Side-chain replacements in a minibinder against a thiol-disulfide oxidoreductase

The target was a thiol-disulfide oxidoreductase from Pseudonocardiales.

Target sequence: MPNRMNLTAGTLVFDGDCGFCMRALGWLRVLDRDSRITTVPAQRPGAAELVDATVPECAASVRWKGADGTTAAGAEAANAALAVALGTELPVRLYRRTRTIQEAVYDWVSRHRGRLPGLTPWCRRYPGDCGRVD

Starting binder: QSKEEIIKEYAKKLHQLMKLLNSKKAEDKKTRKKYRKEFIKTMADFMEEIPPSYFGKMAYYFNNQ

The predicted pose of the binder on its target:
Amino acid sequence: MPNRMNLTAGTLVFDGDCGFCMRALGWLRVLDRDSRITTVPAQRPGAAELVDATVPECAASVRWKGADGTTAAGAEAANAALAVALGTELPVRLYRRTRTIQEAVYDWVSRHRGRLPGLTPWCRRYPGDCGRVD
Amino acid sequence: QSKEEIIKEYAKKLHQLMKLLNSKKAEDKKTRKKYRKEFIKTMADFMEEIPPSYFGKMAYYFNNQ
Repeated sequence: MPNRMNLTAGTLVFDGDCGFCMRALGWLRVLDRDSRITTVPAQRPGAAELVDATVPECAASVRWKGADGTTAAGAEAANAALAVALGTELPVRLYRRTRTIQEAVYDWVSRHRGRLPGLTPWCRRYPGDCGRVD
Repeated sequence: QSKEEIIKEYAKKLHQLMKLLNSKKAEDKKTRKKYRKEFIKTMADFMEEIPPSYFGKMAYYFNNQ
């Protein structure tokens, strides 16, 4: 097994009922030039298992599992995804120096995300993907 | 053609491309790469055509579609 950290792929489980989250994901997909990141709505059956989490944990915050098996949540998950998208550990290194501030900002955004501008939520656009009857 | 009309057209196109990037069609990697490429090209065309002093106005129109 290689000794280098593996930034080649990862999975991000996001809130499919959150319109603001869709805008953030859109920018992540622009930055992810090599399409290394798989994004899955938390409401899709089996999504939590993809990131070694439980359904309640995915409802509480965004979740991440990298190709090297590492997991993260909240602002840490956002920075891990950004690191993979950009192909550099810099976002994670900067996160470690600013963890308290970044997690406080994440928690504020998470509490107010229903009031923040965004795009059509995934589960509204694709209800079947979220286990909902049309 | 006023600069403001040009900025609004770019903002609308970028917003539409972002909606495509977030669609189920973009789960296909080839389709996602195509939309990403168009998004980046549209941004580059905007930055070449419009001075940086207008970039804030562009961001405003993009975020308020």

Every structure and outcome here was predicted, and none rests on a binding measurement.

1. The first candidate carried p.Ala26Pro, at a binder loop alanine that only grazed target Arg29. The modelled interaction got far weaker, and no reliable pose emerged. Proline restricts the backbone and may have distorted the loop.

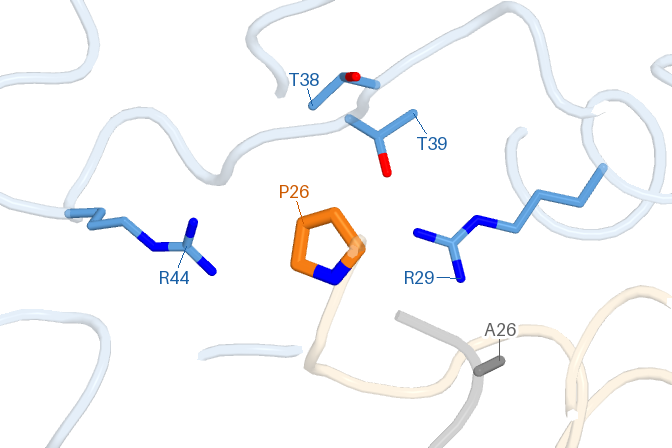
The p.Ala26Pro replacement overlaid on the earlier pose, with the old side chain gray, the new one orange, and target residues including Arg29 and Arg44 blue. The close-ups each come from a single predicted structure, whose polar contacts are dashed; the text counts only contacts that most of the models share.

2. Next came p.Glu27Arg, p.Ile40Leu and p.Phe62Ser. Binder Glu27 had formed a salt bridge with target Arg44, close to target Asp129; Ile40 had brushed target Val30, and Phe62 had rested on target Trp27. The set was expected to hurt badly. The binder could not be placed with confidence, perhaps owing to the reversed charge or the missing ring.

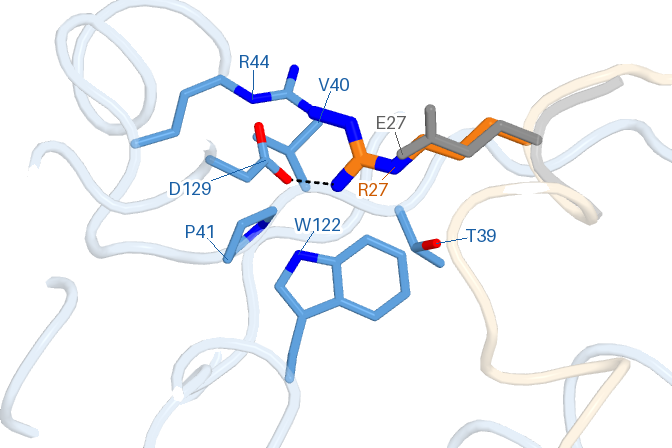
The p.Glu27Arg replacement with target Arg44, Trp122 and Asp129.

3. The pair p.Ala26Val and p.Glu27His changed the loop residues beside target Arg29 and Arg44. The modelled interaction became much weaker, with no dependable pose. Mostly neutral histidine was probably a poor substitute in the salt bridge, though valine could also have contributed.

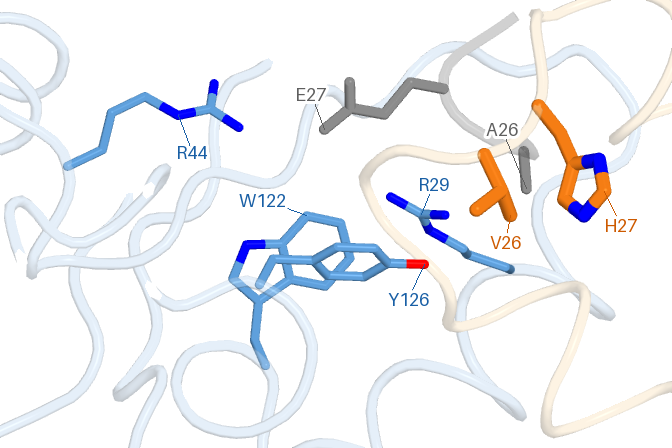
The p.Ala26Val and p.Glu27His replacements on the earlier pose, near target Arg29 and Arg44.

4. This candidate joined p.Ala26Ile to p.Arg32Gly. Both old residues had touched target Arg29, the alanine lightly and the arginine despite their like charges. A large weakening was predicted, and the pose was uncertain. Loop crowding or a glycine-loosened second helix could have been responsible.

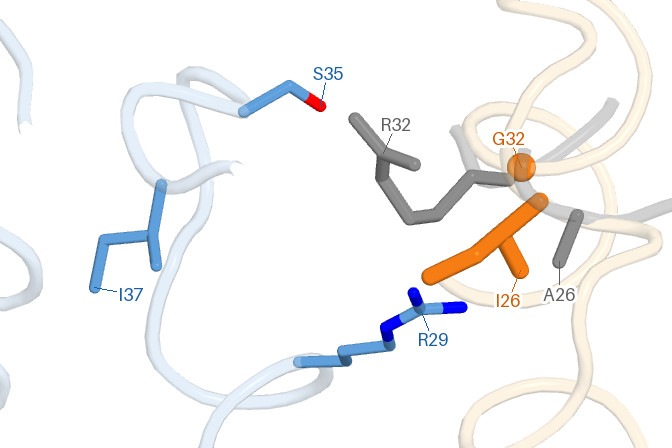
The p.Ala26Ile and p.Arg32Gly replacements on the earlier pose, near target Arg29 and Ser35.

5. With p.His15Asn, p.Arg32Lys and p.Met58Phe, each helix received a replacement. Binder His15 had leaned on target Leu119 and Arg32 on target Arg29, while Met58 had no steady target contact. The modelled interaction got far stronger, making this the best design so far, and all three were carried forward. Binder Asn15 hydrogen-bonded to target Arg23, and Lys32 to target Ser35 and the backbone of target Arg29 and Asp32. Binder Arg36 shifted its backbone bonding to target Val30. Better-placed hydrogen-bond donors plausibly helped, but no replacement was tested alone.

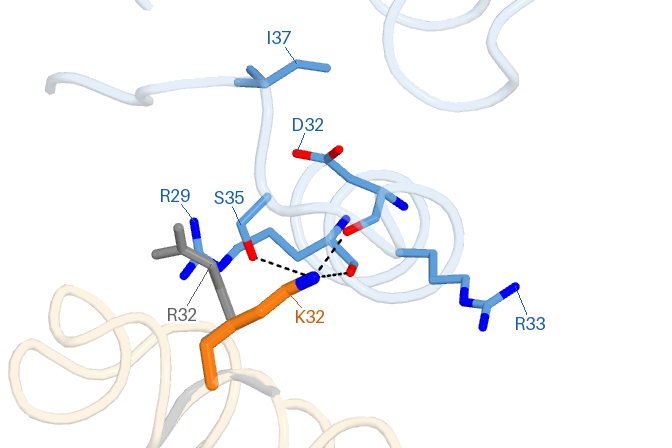
The p.Arg32Lys replacement with target Arg29, Asp32 and Ser35.

6. On its own, p.Glu27Leu replaced the glutamate paired with target Arg44. It was expected to hurt greatly, and no credible pose remained. Leucine cannot form a salt bridge, so this result, like those with arginine and histidine, suggested that negative charge mattered here.

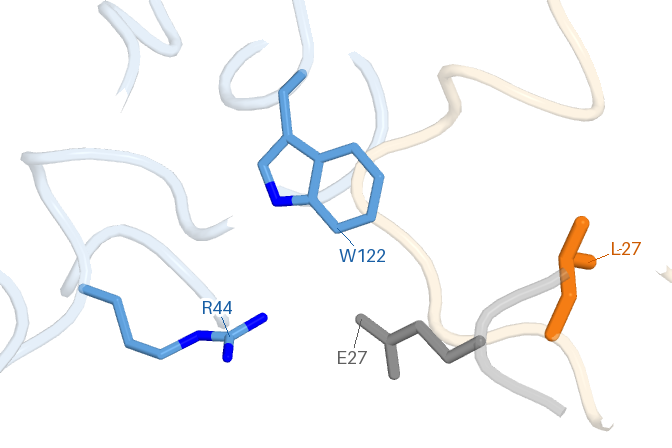
The p.Glu27Leu replacement on the earlier pose, near target Arg44 and Trp122.

7. The next candidate combined p.Lys19Tyr, p.Lys24Phe and p.Arg36Tyr. Binder Lys19 had contacted target Arg125; Lys24 had lain against target Trp122, Tyr126 and Asp129; and Arg36 had bonded to the backbone of target Val30. The modelled interaction weakened sharply. The rings kept those neighbours, but the Val30 hydrogen bond vanished, as did binder Glu27's salt bridge and Lys32's bond to target Ser35. Aromatic packing apparently could not make up for these polar contacts.

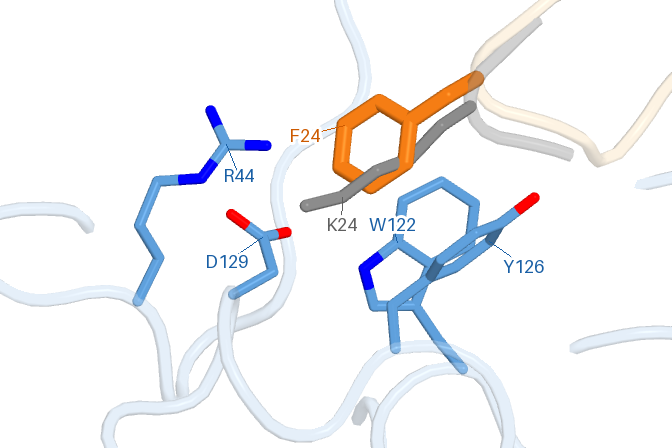
The p.Lys24Phe replacement with target Trp122, Tyr126 and Asp129.

8. Together, p.Asn22Leu and p.Lys32Gly replaced two hydrogen-bond donors. Binder Asn22 had bonded to the backbone of target Met22, and Lys32 to target Arg29, Asp32 and Ser35. The pair was expected to hurt. Leu22 nestled against target Met22, Leu25 and Gly26, but Gly32 made no lasting contact and binder Glu27 lost its salt bridge. The losses seemingly outweighed the added packing.

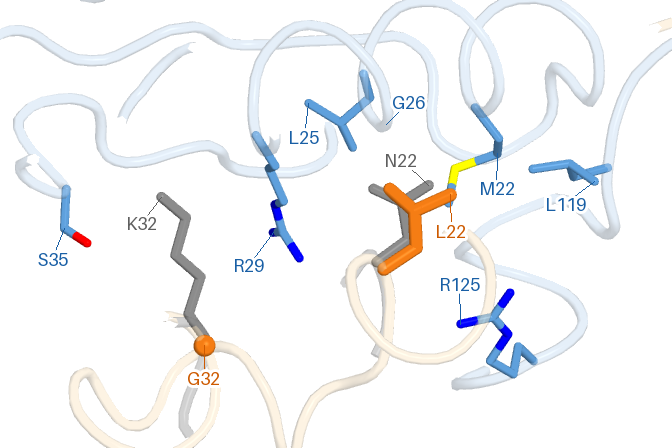
The p.Asn22Leu and p.Lys32Gly replacements with target Met22, Leu25, Gly26 and Arg29.

9. Then came p.Lys19Arg and p.Glu49Lys. Binder Lys19 had touched target Arg125 and made a backbone hydrogen bond to it, whereas Glu49 had no regular target partner. The modelled interaction got stronger, and both joined the best design so far. Arg19 kept the backbone bond and now lay against target Leu119. Either its longer reach or the charge reversal at position 49 may have helped.

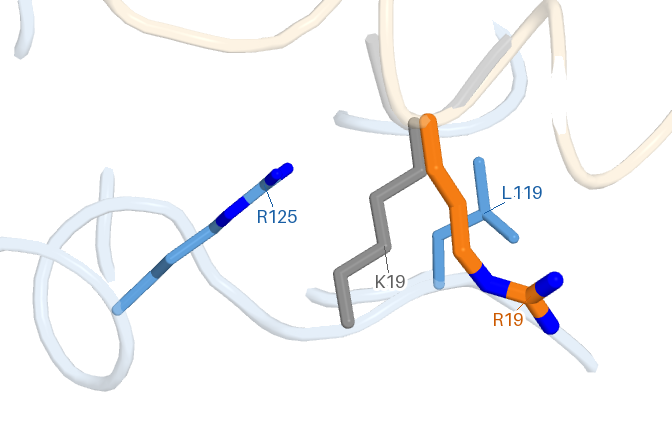
The p.Lys19Arg replacement with target Leu119 and Arg125.

10. This candidate paired p.Ser23Leu with p.Phe39Tyr. Binder Ser23 had skimmed target Arg29, Trp122, Arg125 and Tyr126, and Phe39 had pressed against target Trp27 and Val30. The outcome was a far weaker modelled interaction without a trustworthy pose. Leucine may have crowded the loop, or tyrosine's hydroxyl may have suited the nonpolar patch poorly.

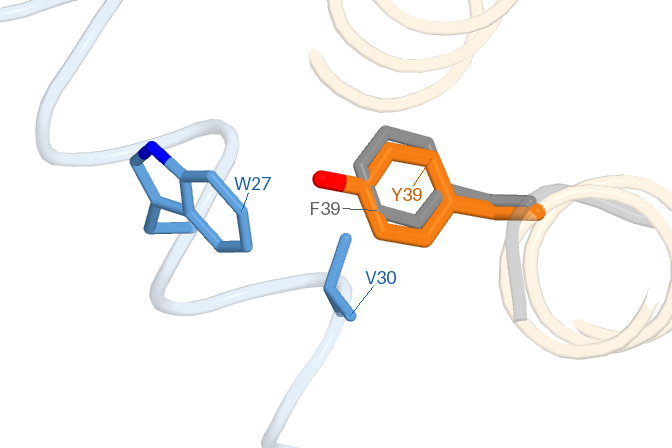
The p.Phe39Tyr replacement on the earlier pose, beside target Trp27 and Val30.

11. The pair p.Asn22Leu and p.Lys32Gly returned, now alongside binder Arg19 and Lys49. The old residues had again bonded to target Met22, Arg29, Asp32 and Ser35. This time the modelled interaction was essentially unchanged, and the pair was not kept. Leu22 again met target Met22, Leu25 and Gly26, and Gly32 had no steady partner. Fewer contacts were lost elsewhere than in candidate 8, suggesting that the cost depended on the surrounding sequence.

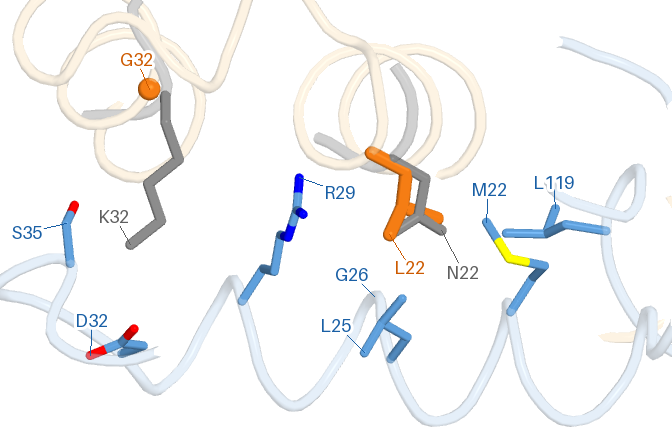
The p.Asn22Leu and p.Lys32Gly replacements with target Met22, Leu25, Asp32 and Ser35.

12. Two starting residues were restored by p.Asn15His and p.Arg19Lys. Binder Asn15 had bonded to target Arg23, and Arg19 had engaged target Leu119 and Arg125. Reverting them was expected to hurt severely. His15 returned to target Leu119 and binder Asn63 took over the bond to target Arg23, but Lys19 scarcely reached target Arg125. Asn15, Arg19 or both therefore seemed important to the earlier gains.

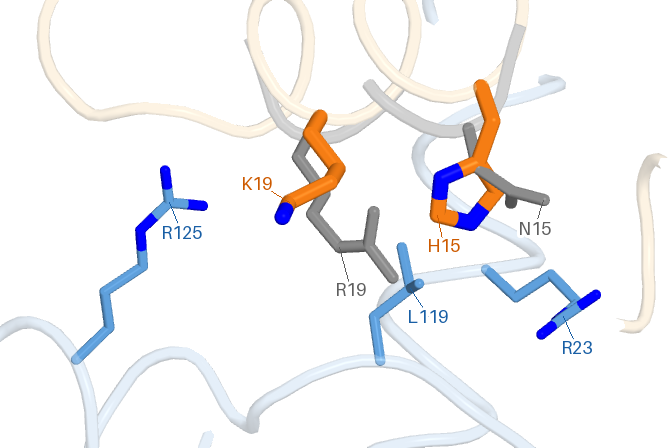
The p.Asn15His and p.Arg19Lys replacements with target Arg23, Leu119 and Arg125.

13. A lone p.Glu48Lys reversed a charge on the binder's second helix, at a position without steady target contact. It was expected to help and became part of the best design so far. Lys48 found no steady partner either, so the contacts did not explain the gain.

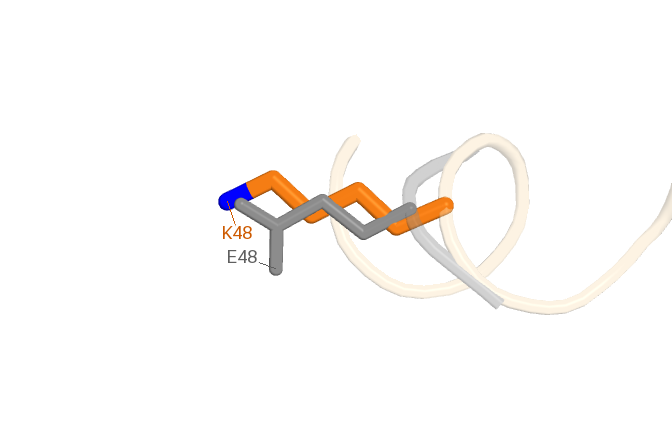
The p.Glu48Lys replacement, with no target residue near enough to draw.

14. Next were p.Met18Val, p.Asn22Tyr and p.Lys32Tyr. Binder Met18 had spanned target Gly26, Trp27 and Leu119; Asn22 had bonded to target Met22 and Arg29; and Lys32 to target Arg29, Asp32 and Ser35. The modelled interaction got much weaker, leaving no convincing pose. Valine's short reach and the bulky tyrosines were both plausible causes.

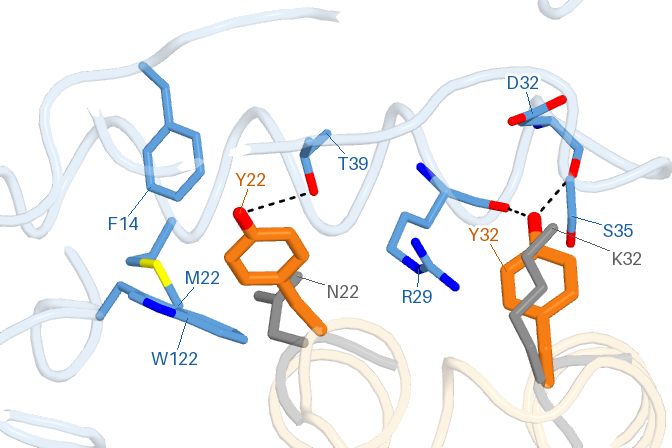
The p.Asn22Tyr and p.Lys32Tyr replacements with target Met22, Arg29, Asp32 and Ser35.

15. This candidate carried p.Asn22Phe, p.Arg36Asp and p.Phe39Val. Binder Asn22 had bonded to target Met22 and Arg29, while Arg36 and Phe39 had together covered target Trp27, Val30 and Arg33. These replacements were expected to hurt heavily. The binder adopted another pose, with all three new residues touching target Trp108, probably because too little of the original interface survived.

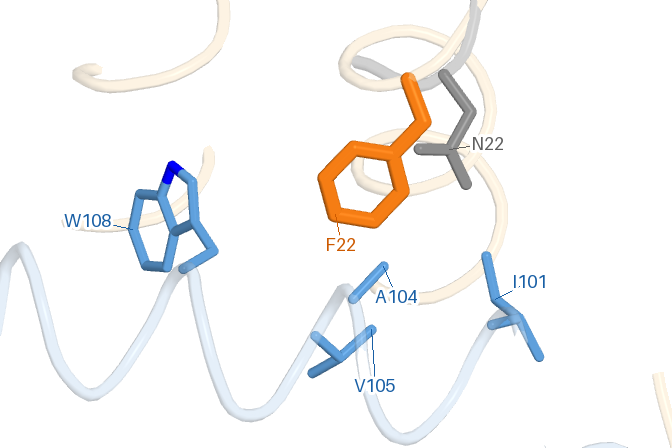
The p.Asn22Phe replacement near target Ile101, Val105 and Trp108, with the old binder overlaid on the candidate's pose.

16. In p.Met18Ile with p.Gln65Thr, the methionine had touched target Gly26, Trp27 and Leu119, and the terminal glutamine had no stable target contact. The modelled interaction got weaker. Ile18 retained only target Gly26, Thr65 brushed target Arg23, and binder Phe62 stopped packing against that arginine. Branched isoleucine likely lacked methionine's reach.

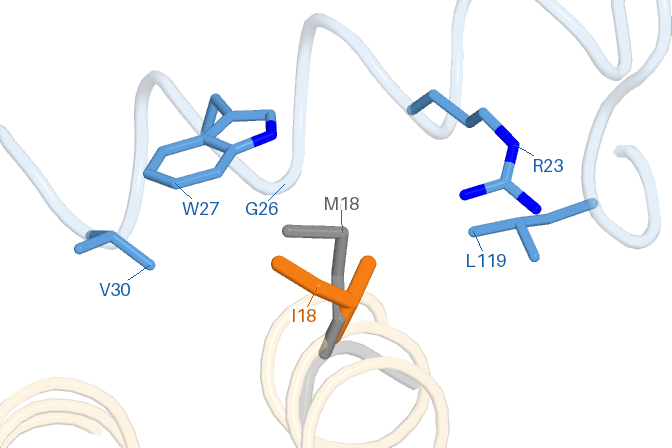
The p.Met18Ile replacement with target Gly26, Trp27 and Leu119.

17. Both p.Leu21Lys and p.Lys33Glu altered light contacts, binder Leu21's with target Arg29 and Val30 and Lys33's with target Arg33. The modelled interaction turned far weaker, and the placement was unreliable. Such faint contacts explained little, although a lysine near target Arg29 might have been repelled.

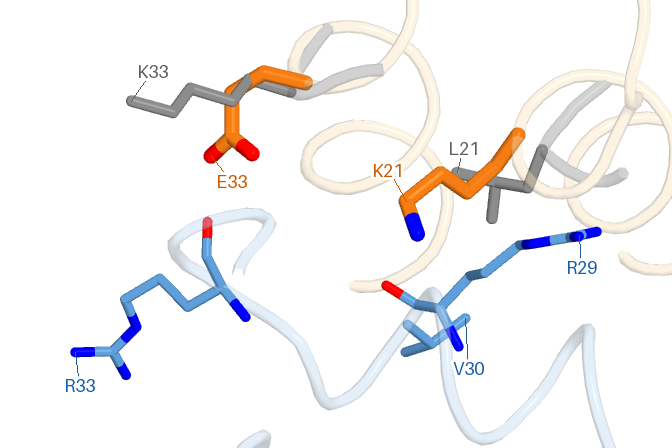
The p.Leu21Lys and p.Lys33Glu replacements on the earlier pose, near target Arg29, Val30 and Arg33.

18. By itself, p.Arg36Phe replaced the arginine that lay against target Val30 and Arg33 and bonded to the Val30 backbone. It was expected to hurt a great deal. The binder moved, setting Phe36 among target Leu82, Leu86, Leu90, Pro91 and Leu94. Arginine's hydrogen bond had probably helped fix the original pose, whereas the ring suited a greasy patch elsewhere.

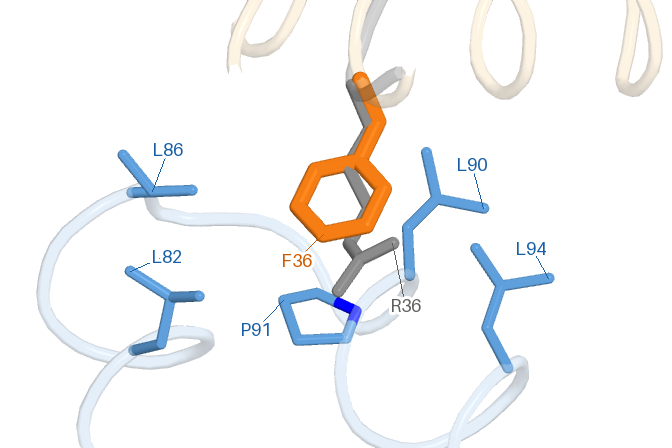
The p.Arg36Phe replacement near target Leu82, Leu86 and Leu90, with the old binder overlaid on the candidate's pose.

19. The pair p.Arg19Ala and p.Arg36Tyr replaced one arginine touching target Leu119 and Arg125 and another touching target Val30 and Arg33. The modelled interaction got far weaker. In a changed pose, Ala19 had no steady partner and Tyr36 occupied the same leucine-rich patch as Phe36, again suggesting that Arg36 helped hold the binder in place.

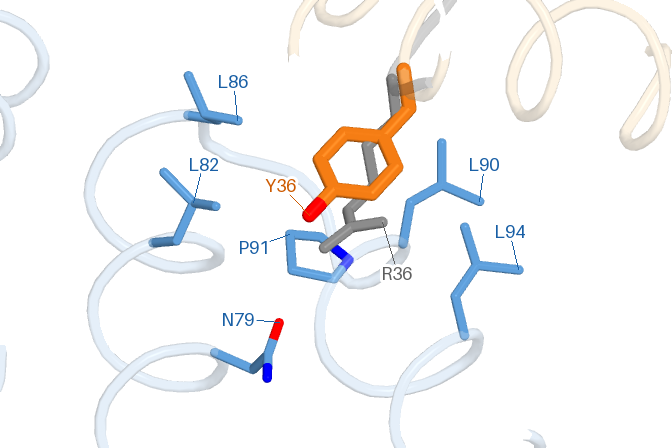
The p.Arg36Tyr replacement near target Leu82, Pro91 and Leu94, with the old binder overlaid on the candidate's pose.

The best design overall was candidate 13, with a confidently modelled interface and a far stronger predicted interaction than the start. It carried p.His15Asn, p.Lys19Arg, p.Arg32Lys, p.Glu48Lys, p.Glu49Lys and p.Met58Phe.

Final binder: QSKEEIIKEYAKKLNQLMRLLNSKKAEDKKTKKKYRKEFIKTMADFMKKIPPSYFGKFAYYFNNQ

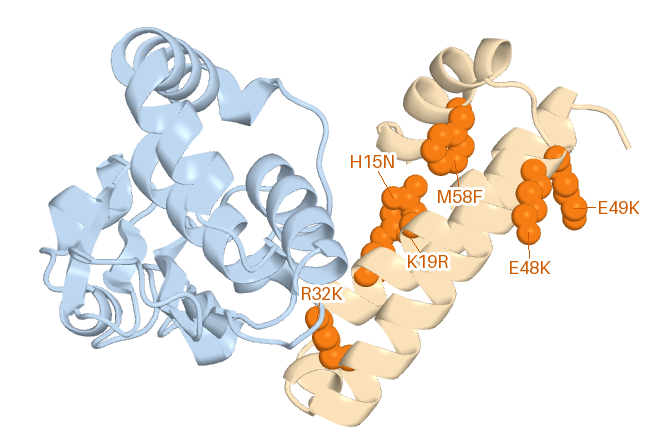
The final complex, with the target pale blue, the binder pale orange, and side chains that differ from the start as orange spheres.

Against this target, the predictions favored a nonpolar centre surrounded by hydrogen bonds. In the centre, the binder's flexible Met18 and aromatic Phe39 and Phe62 gathered around target Trp27. Around them, binder Asn15 bonded to target Arg23, and Asn22 to target Met22 and Arg29. Long, basic side chains suited binder positions 32 and 36, reaching the target backbone from Arg29 to Asp32, and positions 19 and 24, meeting the target stretch from Leu119 to Asp129. Most of these preferences came from combined replacements, and Asn22 and Lys32 could be exchanged together at little predicted cost in one background. Single replacements supported binder Ala26, Glu27, Arg36 and Lys48, although Glu27's salt bridge was not among the final design's steady contacts.

The predictions disfavored proline at binder position 26, loss of the acid at 27, and an aromatic ring in place of Arg36. With less certainty, they also argued against shorter, branched side chains at 18 and against altering the phenylalanines at 39 and 62.